A tyrosine sits on a helix of the DUF503 domain-containing protein from a Clostridiales bacterium, with acidic residues nearby and a strand alongside. This surface was the site for a nanobody, varied by a script that always mutated the best sequence so far, the working design. Nothing was measured in a lab: every structure and outcome came from computational prediction.

Target: MMHLLVVTASLRAPWCTSLKDKRSVVKPLVQKIRQQFNVSANESGHQDSHTMMEITIAGLSFDTASGDSLNEALYGFIQRNTQAEIIAWDAEYR

Starting nanobody: QVQLVESGGGLVQVGGSLRLSCVVSGSIFRLASMGWYRQAPGKRREMVADIGFLGTTKYAGSVKGRFTISRDNAKKTSYLQMNNVKPEDTGVYYCRLLRRGEYWGQGTQVTVSS

Folding the sequences together gives this model.
């Protein structure tokens, strides 16, 4: 049975003072996610914020166990690949 | 409603050990990560340890090798085992649950005495 894992992650980079600063945080992170995982990933909110960003990630899995593993790997990867703070991690199966 | 209740804080001598627990009540536990943060007087709250739903851990450099985070998903509980404590470990320790937002406990005081 195929499952669709959808994660909406909110992050905060309090050191950013402009949209350009924030884009230098979020754009490389999204690219790294796409390169490391077989998922779709995009900035999906907070585009007008200097310090806040939202990334939506979608990936297929064969069951909930592999989906839970993908969720865990995405969380750990983001933690290690940005200095931004993860302040929400809304994971659901659709 | 999500509620987090910390316990296990108190006075501990330098070099000693202490175990903190955080029990989560409510329905928002699956796929949530859990963490422990601490705040010393006059300082910002800082991350101490974090654990993903399946057990992936991350530690602050200052506690790595001394503290261990774990979780029991059946009991909706996370634990922070604090070993070889130092005076700089003194502060209020807060449990965090991360899902649709950040959920925080009210904190438990840890005081390291020489």
């Amino acid at each position: 049975m195929m499952h669709l894992l959808v994660v909406t992650a909110s992050l905060r980079a309090p050191w950013c003072t402009s949209l350009k600063d924030k884009r230098s945080v979020v754009k490389p992170l999204v690219q790294k996610i796409r390169q490391q995982f077989n998922v779709s990933a995009n900035e999906s909110g907070h585009q007008d914020s200097h310090t806040m960003m939202e990334i939506t990630i979608a990936g297929l899995s064969f069951d909930t166990a592999s989906g839970d593993s993908l969720n865990e790997a995405l969380y750990g990867f983001i933690q290690r690949n940005t200095q931004a703070e993860i302040i929400a991690w809304d994971a659901e199966y659709r | 409603q999500v509620q987090l209740v910390e316990s296990g804080g108190g006075l501990v001598q330098v070099g000693g050990s202490l175990r903190l627990s955080c029990v989560v009540s409510g329905s928002i536990f699956r796929l949530a990560s859990m963490g422990w943060y601490r705040q010393a007087p006059g300082k910002r709250r800082e991350m101490v340890a974090d654990i993903g739903f399946l057990g992936t851990t991350k530690y602050a450099g200052s506690v790595k090798g001394r503290f261990t985070i774990s979780r029991d998903n059946a009991k909706k509980t996370s634990y922070l085992q604090m070993n070889n404590v130092k005076p700089e470990d003194t502060g209020v320790y807060y449990c965090r649950l991360l899902r649709r937002g950040e959920y925080w406990g009210q904190g438990t005081q840890v005081t390291v005495s020489s």

Numbering is sequential along each chain, with no antibody scheme. Below, residues numbered 68 to 93 are the target's, and all others are the binder's.

## Variant 1: Two charges and a leucine

Binder D50 hydrogen-bonded to target Y75 and Q79, L54 lay against D68 and E72, and R100 formed salt bridges with D90 and E92. Together, D50->M, L54->R and R100->F appeared highly detrimental to predicted binding. No reliable pose emerged, though lost polar pairings were a plausible cause.

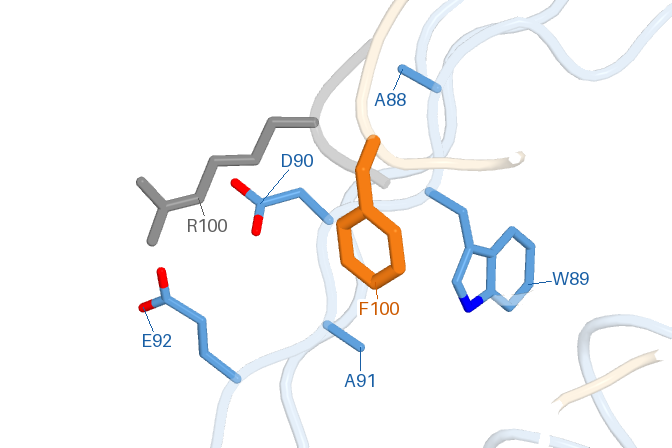
R100->F overlaid on the earlier pose near target D90 and E92, with the old side chain gray, the new orange and the target blue. These views use one predicted model apiece and draw its polar contacts as dashes; the text goes by what most predictions agree on, which may be fewer bonds.

## Variant 2: Helix and strand contacts

D50->N, T56->P and R99->M altered the binder's partners for target Y75, E72 and D90, respectively. The computed binding outlook was strongly negative, and the pose uncertain. Proline lacks threonine's hydroxyl and backbone NH, which may have cost hydrogen bonds to E72.

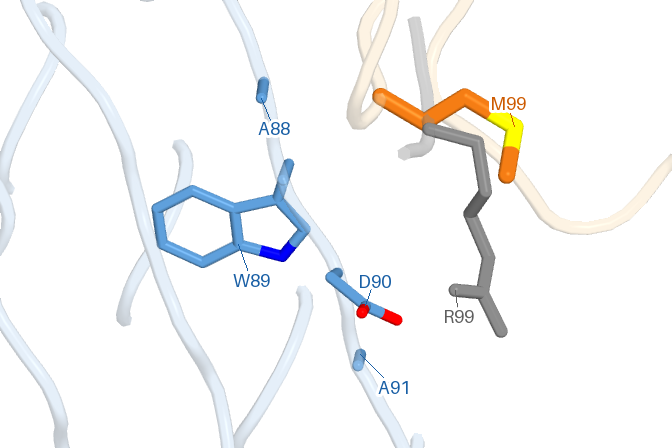
R99->M overlaid near target W89 and D90.

## Variant 3: Two hydrophobic positions

L31->P replaced a leucine touching target D68 and A91, and F53->I a residue whose backbone bonded to E72. Predicted binding strength seemed far lower than for the working design. The model found no dependable placement, perhaps because the loops changed shape.

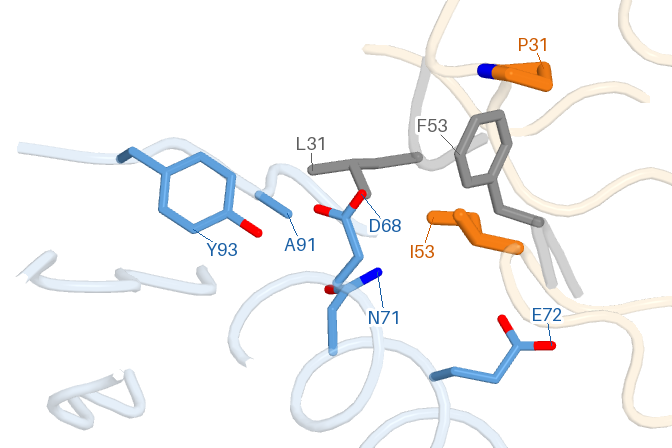
L31->P and F53->I overlaid near target D68, E72 and A91.

## Variant 4: Lysine and glutamate

Binder K58 bonded to the backbone of target Q79, while E102 rested on I87. With K58->L and E102->Q, the complex was expected to form more readily, and both mutations were carried forward.

L58 lay against Q79 and R80, and Q102 kept the I87 contact. Removing a positive charge near R80, or a negative one near the acidic strand, could have eased repulsion.

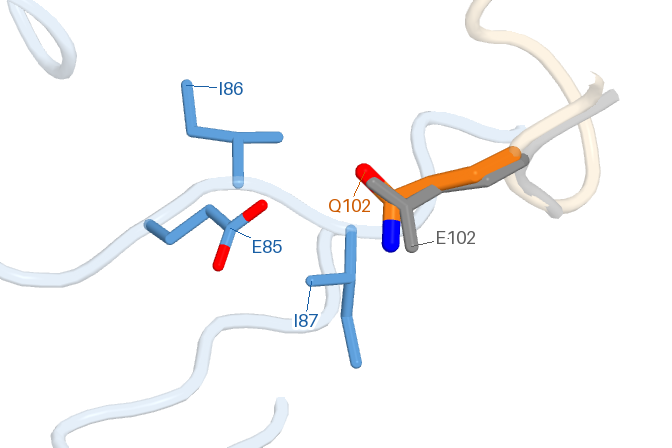
E102->Q beside target E85 and I87.

## Variant 5: Adding acids

Binder R30 and R96 formed salt bridges with target D68 and E85, while S33 and T56 hydrogen-bonded to Y75 and E72. The variant R30->G, S33->E, T56->D and R96->L gave a large predicted affinity loss. Its pose was unresolved, but extra negative charge probably suited this acidic surface poorly.

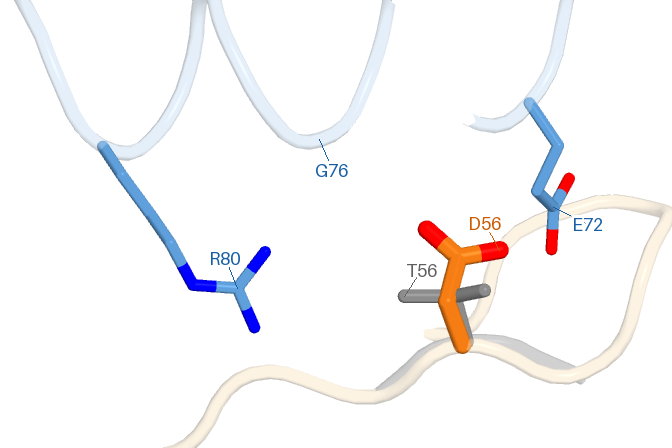
T56->D overlaid near target E72 and R80.

## Variant 6: Across the three loops

S33->Q and G55->D changed contacts with target Y75 and E72, while R96->S and R100->V removed arginines paired with E85 and D90. The set appeared very harmful to modelled binding. No trustworthy pose remained, possibly reflecting lost salt bridges and a new acid beside E72.

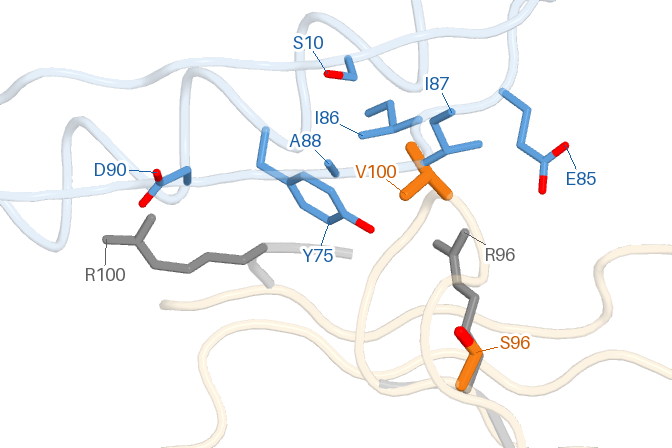
R100->V and R96->S overlaid near target E85, I86 and D90.

## Variant 7: Neighbors in CDR1

S33->M removed a hydroxyl bonded to target Y75, and M34->V changed a residue with no lasting target contact. The predicted outlook was neutral, so the working design stayed. M33 packed against Y75 and R96 gained a hydrogen bond to it, which may have compensated.

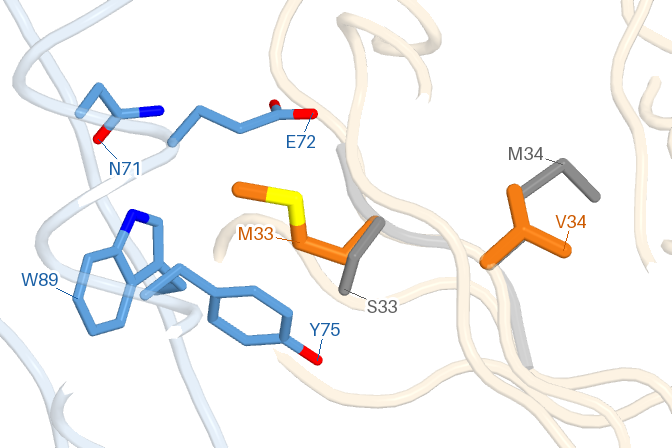
S33->M and M34->V with target Y75 and W89.

## Variant 8: Along CDR2

Binder G52 grazed target E72, F53 and T56 bonded to it, and the T57 backbone bonded to R80. With G52->N, F53->H, T56->K and T57->M, computed binding strength fell far below the working design's. Without a credible pose, disruption of the loop around E72 was only a guess.

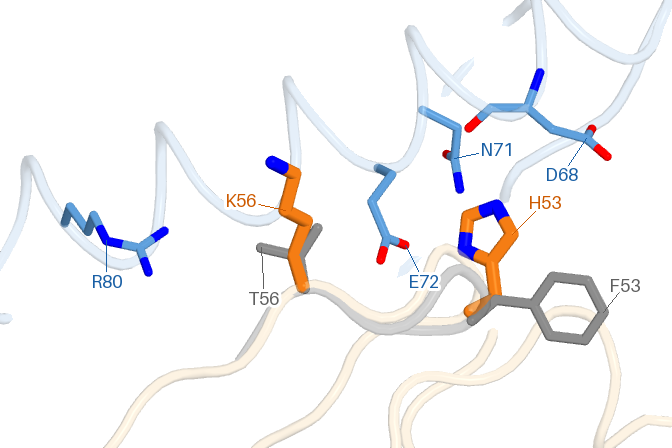
T56->K and F53->H overlaid near target D68 and E72.

## Variant 9: Proline, valine and alanine

R30->P removed the arginine paired with target D68, while G52->V and T56->A changed residues that respectively brushed and hydrogen-bonded to E72. The complex was predicted to form much less readily.

V52 packed against E72 and Y75, but P30 made no stable contact, L31 left D68, and A56 lacked threonine's side-chain bond. These losses may have outweighed the new packing.

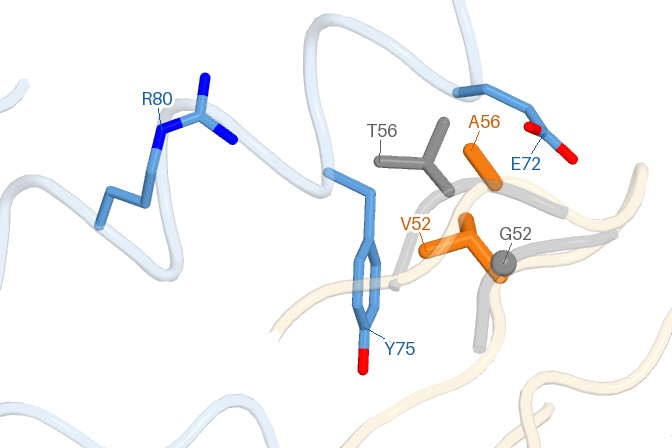
T56->A and G52->V beside target E72 and Y75.

## Variant 10: Glycines and leucines

Binder G52, L54 and G55 bordered target E72, and L98 nestled against Y75 and the strand from I86 to W89. G52->K, L54->V, G55->S and L98->F brought a steep loss in predicted affinity. The placement was unreliable, with crowding one possible cause.

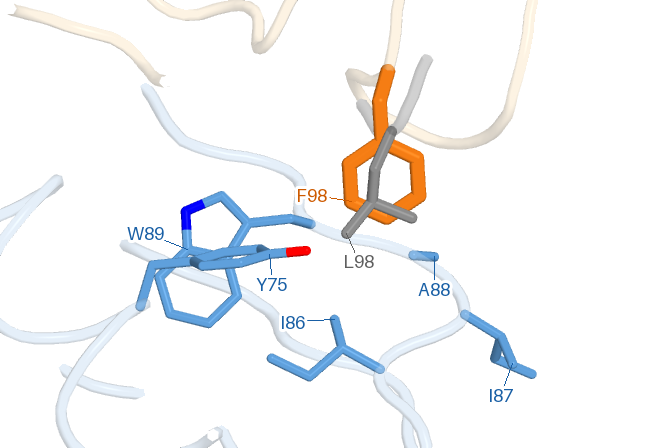
L98->F beside target Y75 and W89.

## Variant 11: Moving an aspartate

D50->N and F53->W changed residues bonded to the target helix, and L98->D replaced the leucine spanning helix and strand. The combination appeared severely detrimental to predicted binding. No clear pose formed, and burying a charge in the leucine's greasy seat would probably be costly.

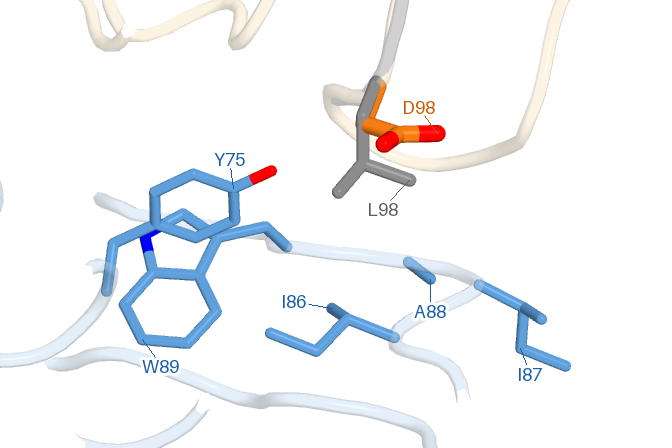
L98->D overlaid near target Y75, I87 and W89.

## Variant 12: Introducing histidines

G52->H, L54->D and G55->A altered the loop around target E72, while R100->H replaced a salt-bridge partner of D90. The modelled outlook was sharply negative, with no convincing pose. Aspartate may have been repelled by D68 and E72, and mostly neutral histidine is a weak substitute for arginine.

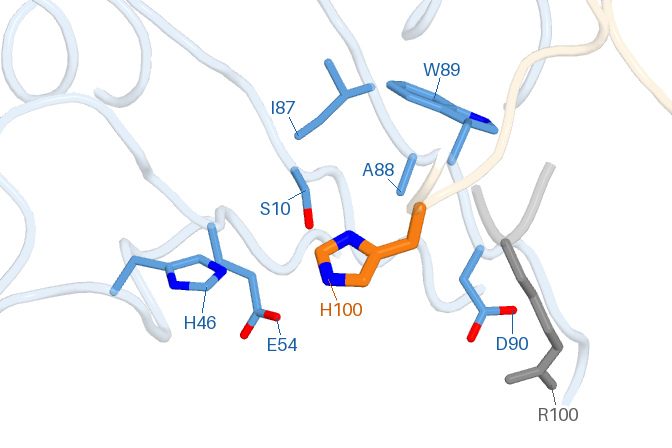
R100->H overlaid near target W89 and D90.

## Variant 13: Smaller side chains

S33->G removed the side chain bonded to target Y75, and L54->A trimmed the one covering D68 and E72. Predicted binding seemed much weaker than for the working design. The pose was uncertain, but both mutations plausibly reduced contact with the helix.

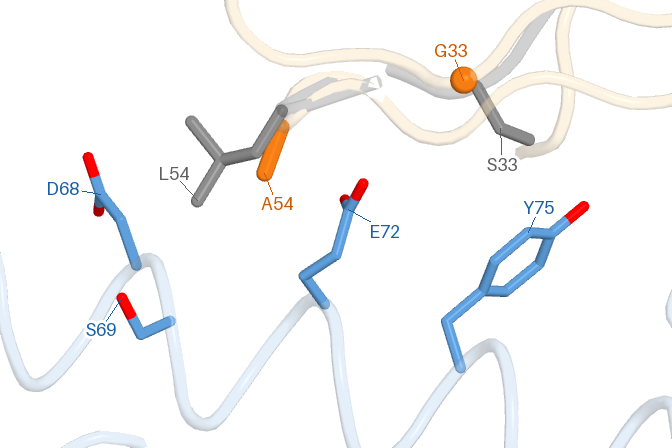
L54->A and S33->G overlaid near target D68, E72 and Y75.

## Variant 14: Toward the helix end

Binder S33 touched target Y75, T57 and L58 met R80, and R96 bonded to E85 and I86. After S33->G, T57->L, L58->M and R96->H, the complex was expected to form far less readily. Lost polar contacts could explain this, though no firm pose supported the idea.

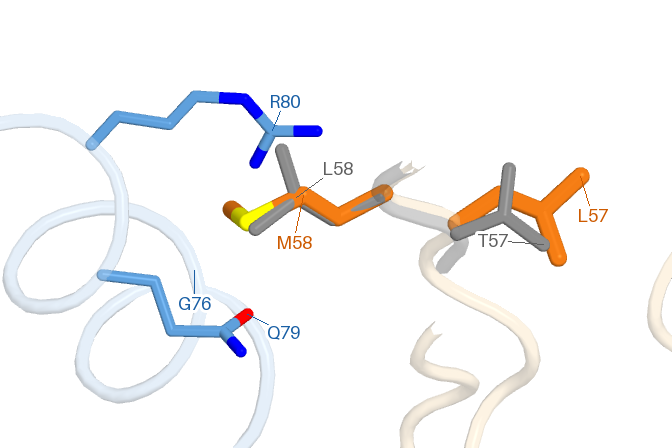
L58->M and T57->L overlaid near target Q79 and R80.

## Variant 15: Redistributing bulk

Binder L31 and L54 leaned on target D68, G52 skimmed E72, and R99 bonded to W89, D90 and A91. The variant L31->S, G52->H, L54->G and R99->M showed a large computed affinity loss.

H52 reached E72, Y75 and Q79, but S31 barely met the target, and G54 and M99 kept only backbone bonds. Lost leucine packing and the missing D90 salt bridge probably contributed.

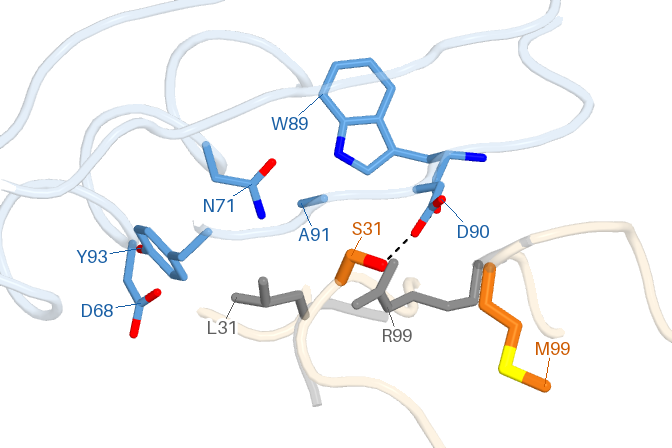
R99->M and L31->S beside target D68, W89 and D90.

## Variant 16: One mutation per loop

I28->N changed a residue without steady target contact, G52->A added a methyl near target E72, and R99->Y replaced the arginine bonded to W89, D90 and A91. The trio appeared beneficial to predicted binding and entered the working design.

A52 packed against Y75, and F53 gained contacts with N71, Y75 and W89. Meanwhile, Y99 only grazed W89, and R30 and L31 let go of D68. Better packing around Y75 may have repaid those losses, although no single mutation could be credited.

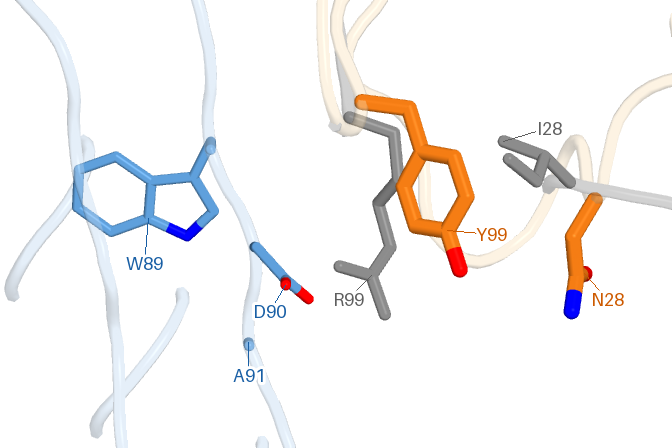
R99->Y and I28->N with target W89 and D90.

## Variant 17: Exchanging hydroxyls

Binder S33 and T56 hydrogen-bonded to target Y75 and E72, G101 brushed I87 and A88, and L31 had no persistent contact. For L31->A, S33->M, T56->A and G101->T, the predicted outlook was positive, and all four were kept.

M33 rested on Y75, A52 and A56 on E72, and F53 shifted from Y75 and W89 toward D68 and E72. A31 and T101 added no contacts. Since S33->M and T56->A had earlier appeared in neutral and much poorer variants, respectively, any benefit from them probably depended on their neighbors.

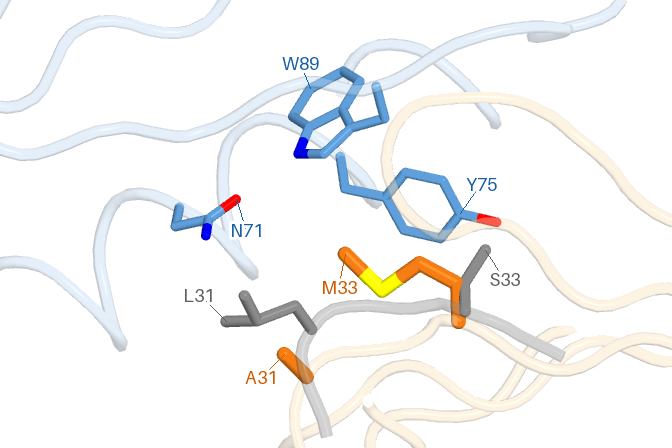
S33->M and L31->A with target N71, Y75 and W89.

## Variant 18: Swapping leucine and phenylalanine

F53->L removed a ring lying against target D68, N71 and E72, while L98->F put one between Y75 and the strand. Modelled binding strength seemed far below the working design's. No reliable pose emerged, and the result suggested that shape mattered beyond hydrophobicity.

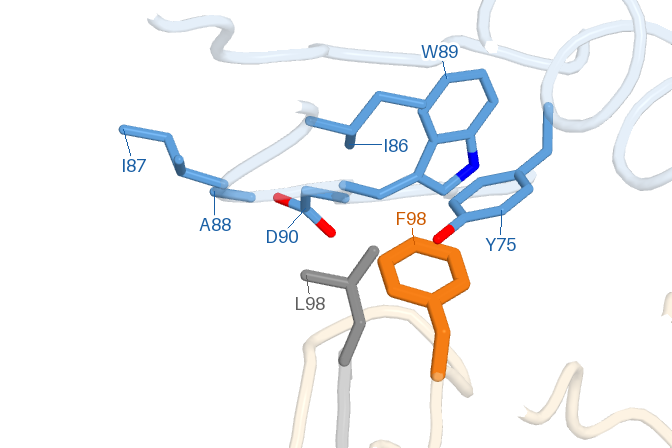
L98->F beside target Y75, I87 and W89.

## Variant 19: Rings beside the tyrosine

Binder M33 packed against target Y75, and D50 hydrogen-bonded to Y75 and Q79. With M33->F and D50->H, the complex was predicted to form much less readily.

F33 touched E72, Y75 and W89, but H50 made neither hydrogen bond. A52 lost Y75, and G55 and A56 lost E72, suggesting that the larger rings displaced CDR2.

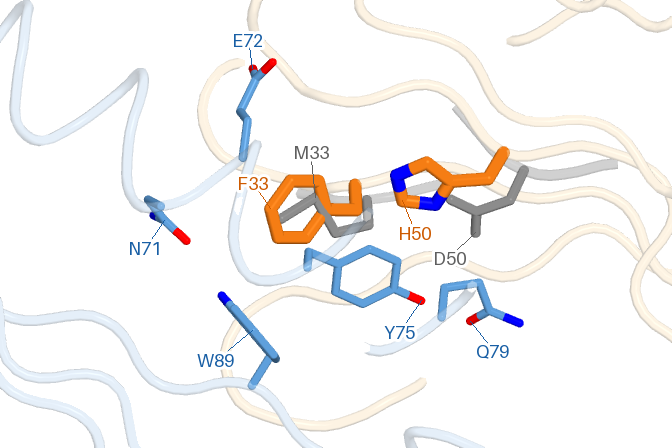
M33->F and D50->H beside target E72, Y75 and Q79.

## What the target wants

The best design was variant 17, with predicted binding far better than the start's. It carried I28->N, L31->A, S33->M, G52->A, T56->A, K58->L, R99->Y, G101->T and E102->Q.

Final nanobody: QVQLVESGGGLVQVGGSLRLSCVVSGSNFRAAMMGWYRQAPGKRREMVADIAFLGATLYAGSVKGRFTISRDNAKKTSYLQMNNVKPEDTGVYYCRLLYRTQYWGQGTQVTVSS

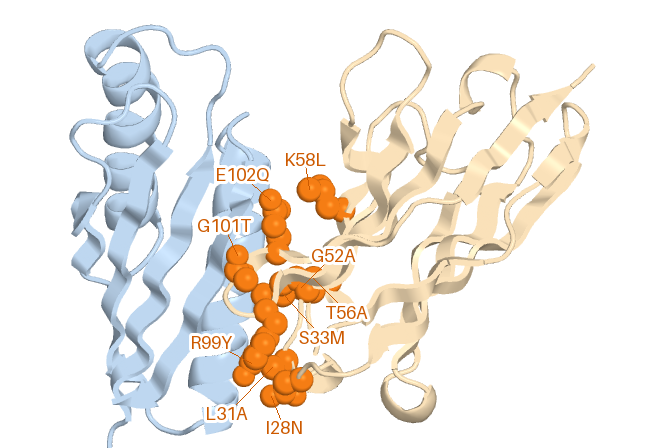
The final complex, with the target pale blue, the binder pale orange and mutated side chains as orange spheres.

On the helix, the predictions favored surrounding target Y75 with nonpolar packing from M33, A52 and L98, plus hydrogen bonds from D50 and R96. Target E72 was held by the backbone of binder residues 53 to 55, with F53, L54 and small alanines at 52 and 56 packed around it. Uncharged L58 covered Q79.

On the strand, they favored leucine at 98 against I87, A88 and W89, and arginine at 96 bonded to the I86 backbone. R100 and Q102 paired backbone to backbone with W89 and I87.

The predictions disfavored new acids facing this site, anything larger than alanine at 52, and replacing D50, F53, L54, G55, R96, L98 or R100. Those mutations always came in groups, so each individual warning remains an inference.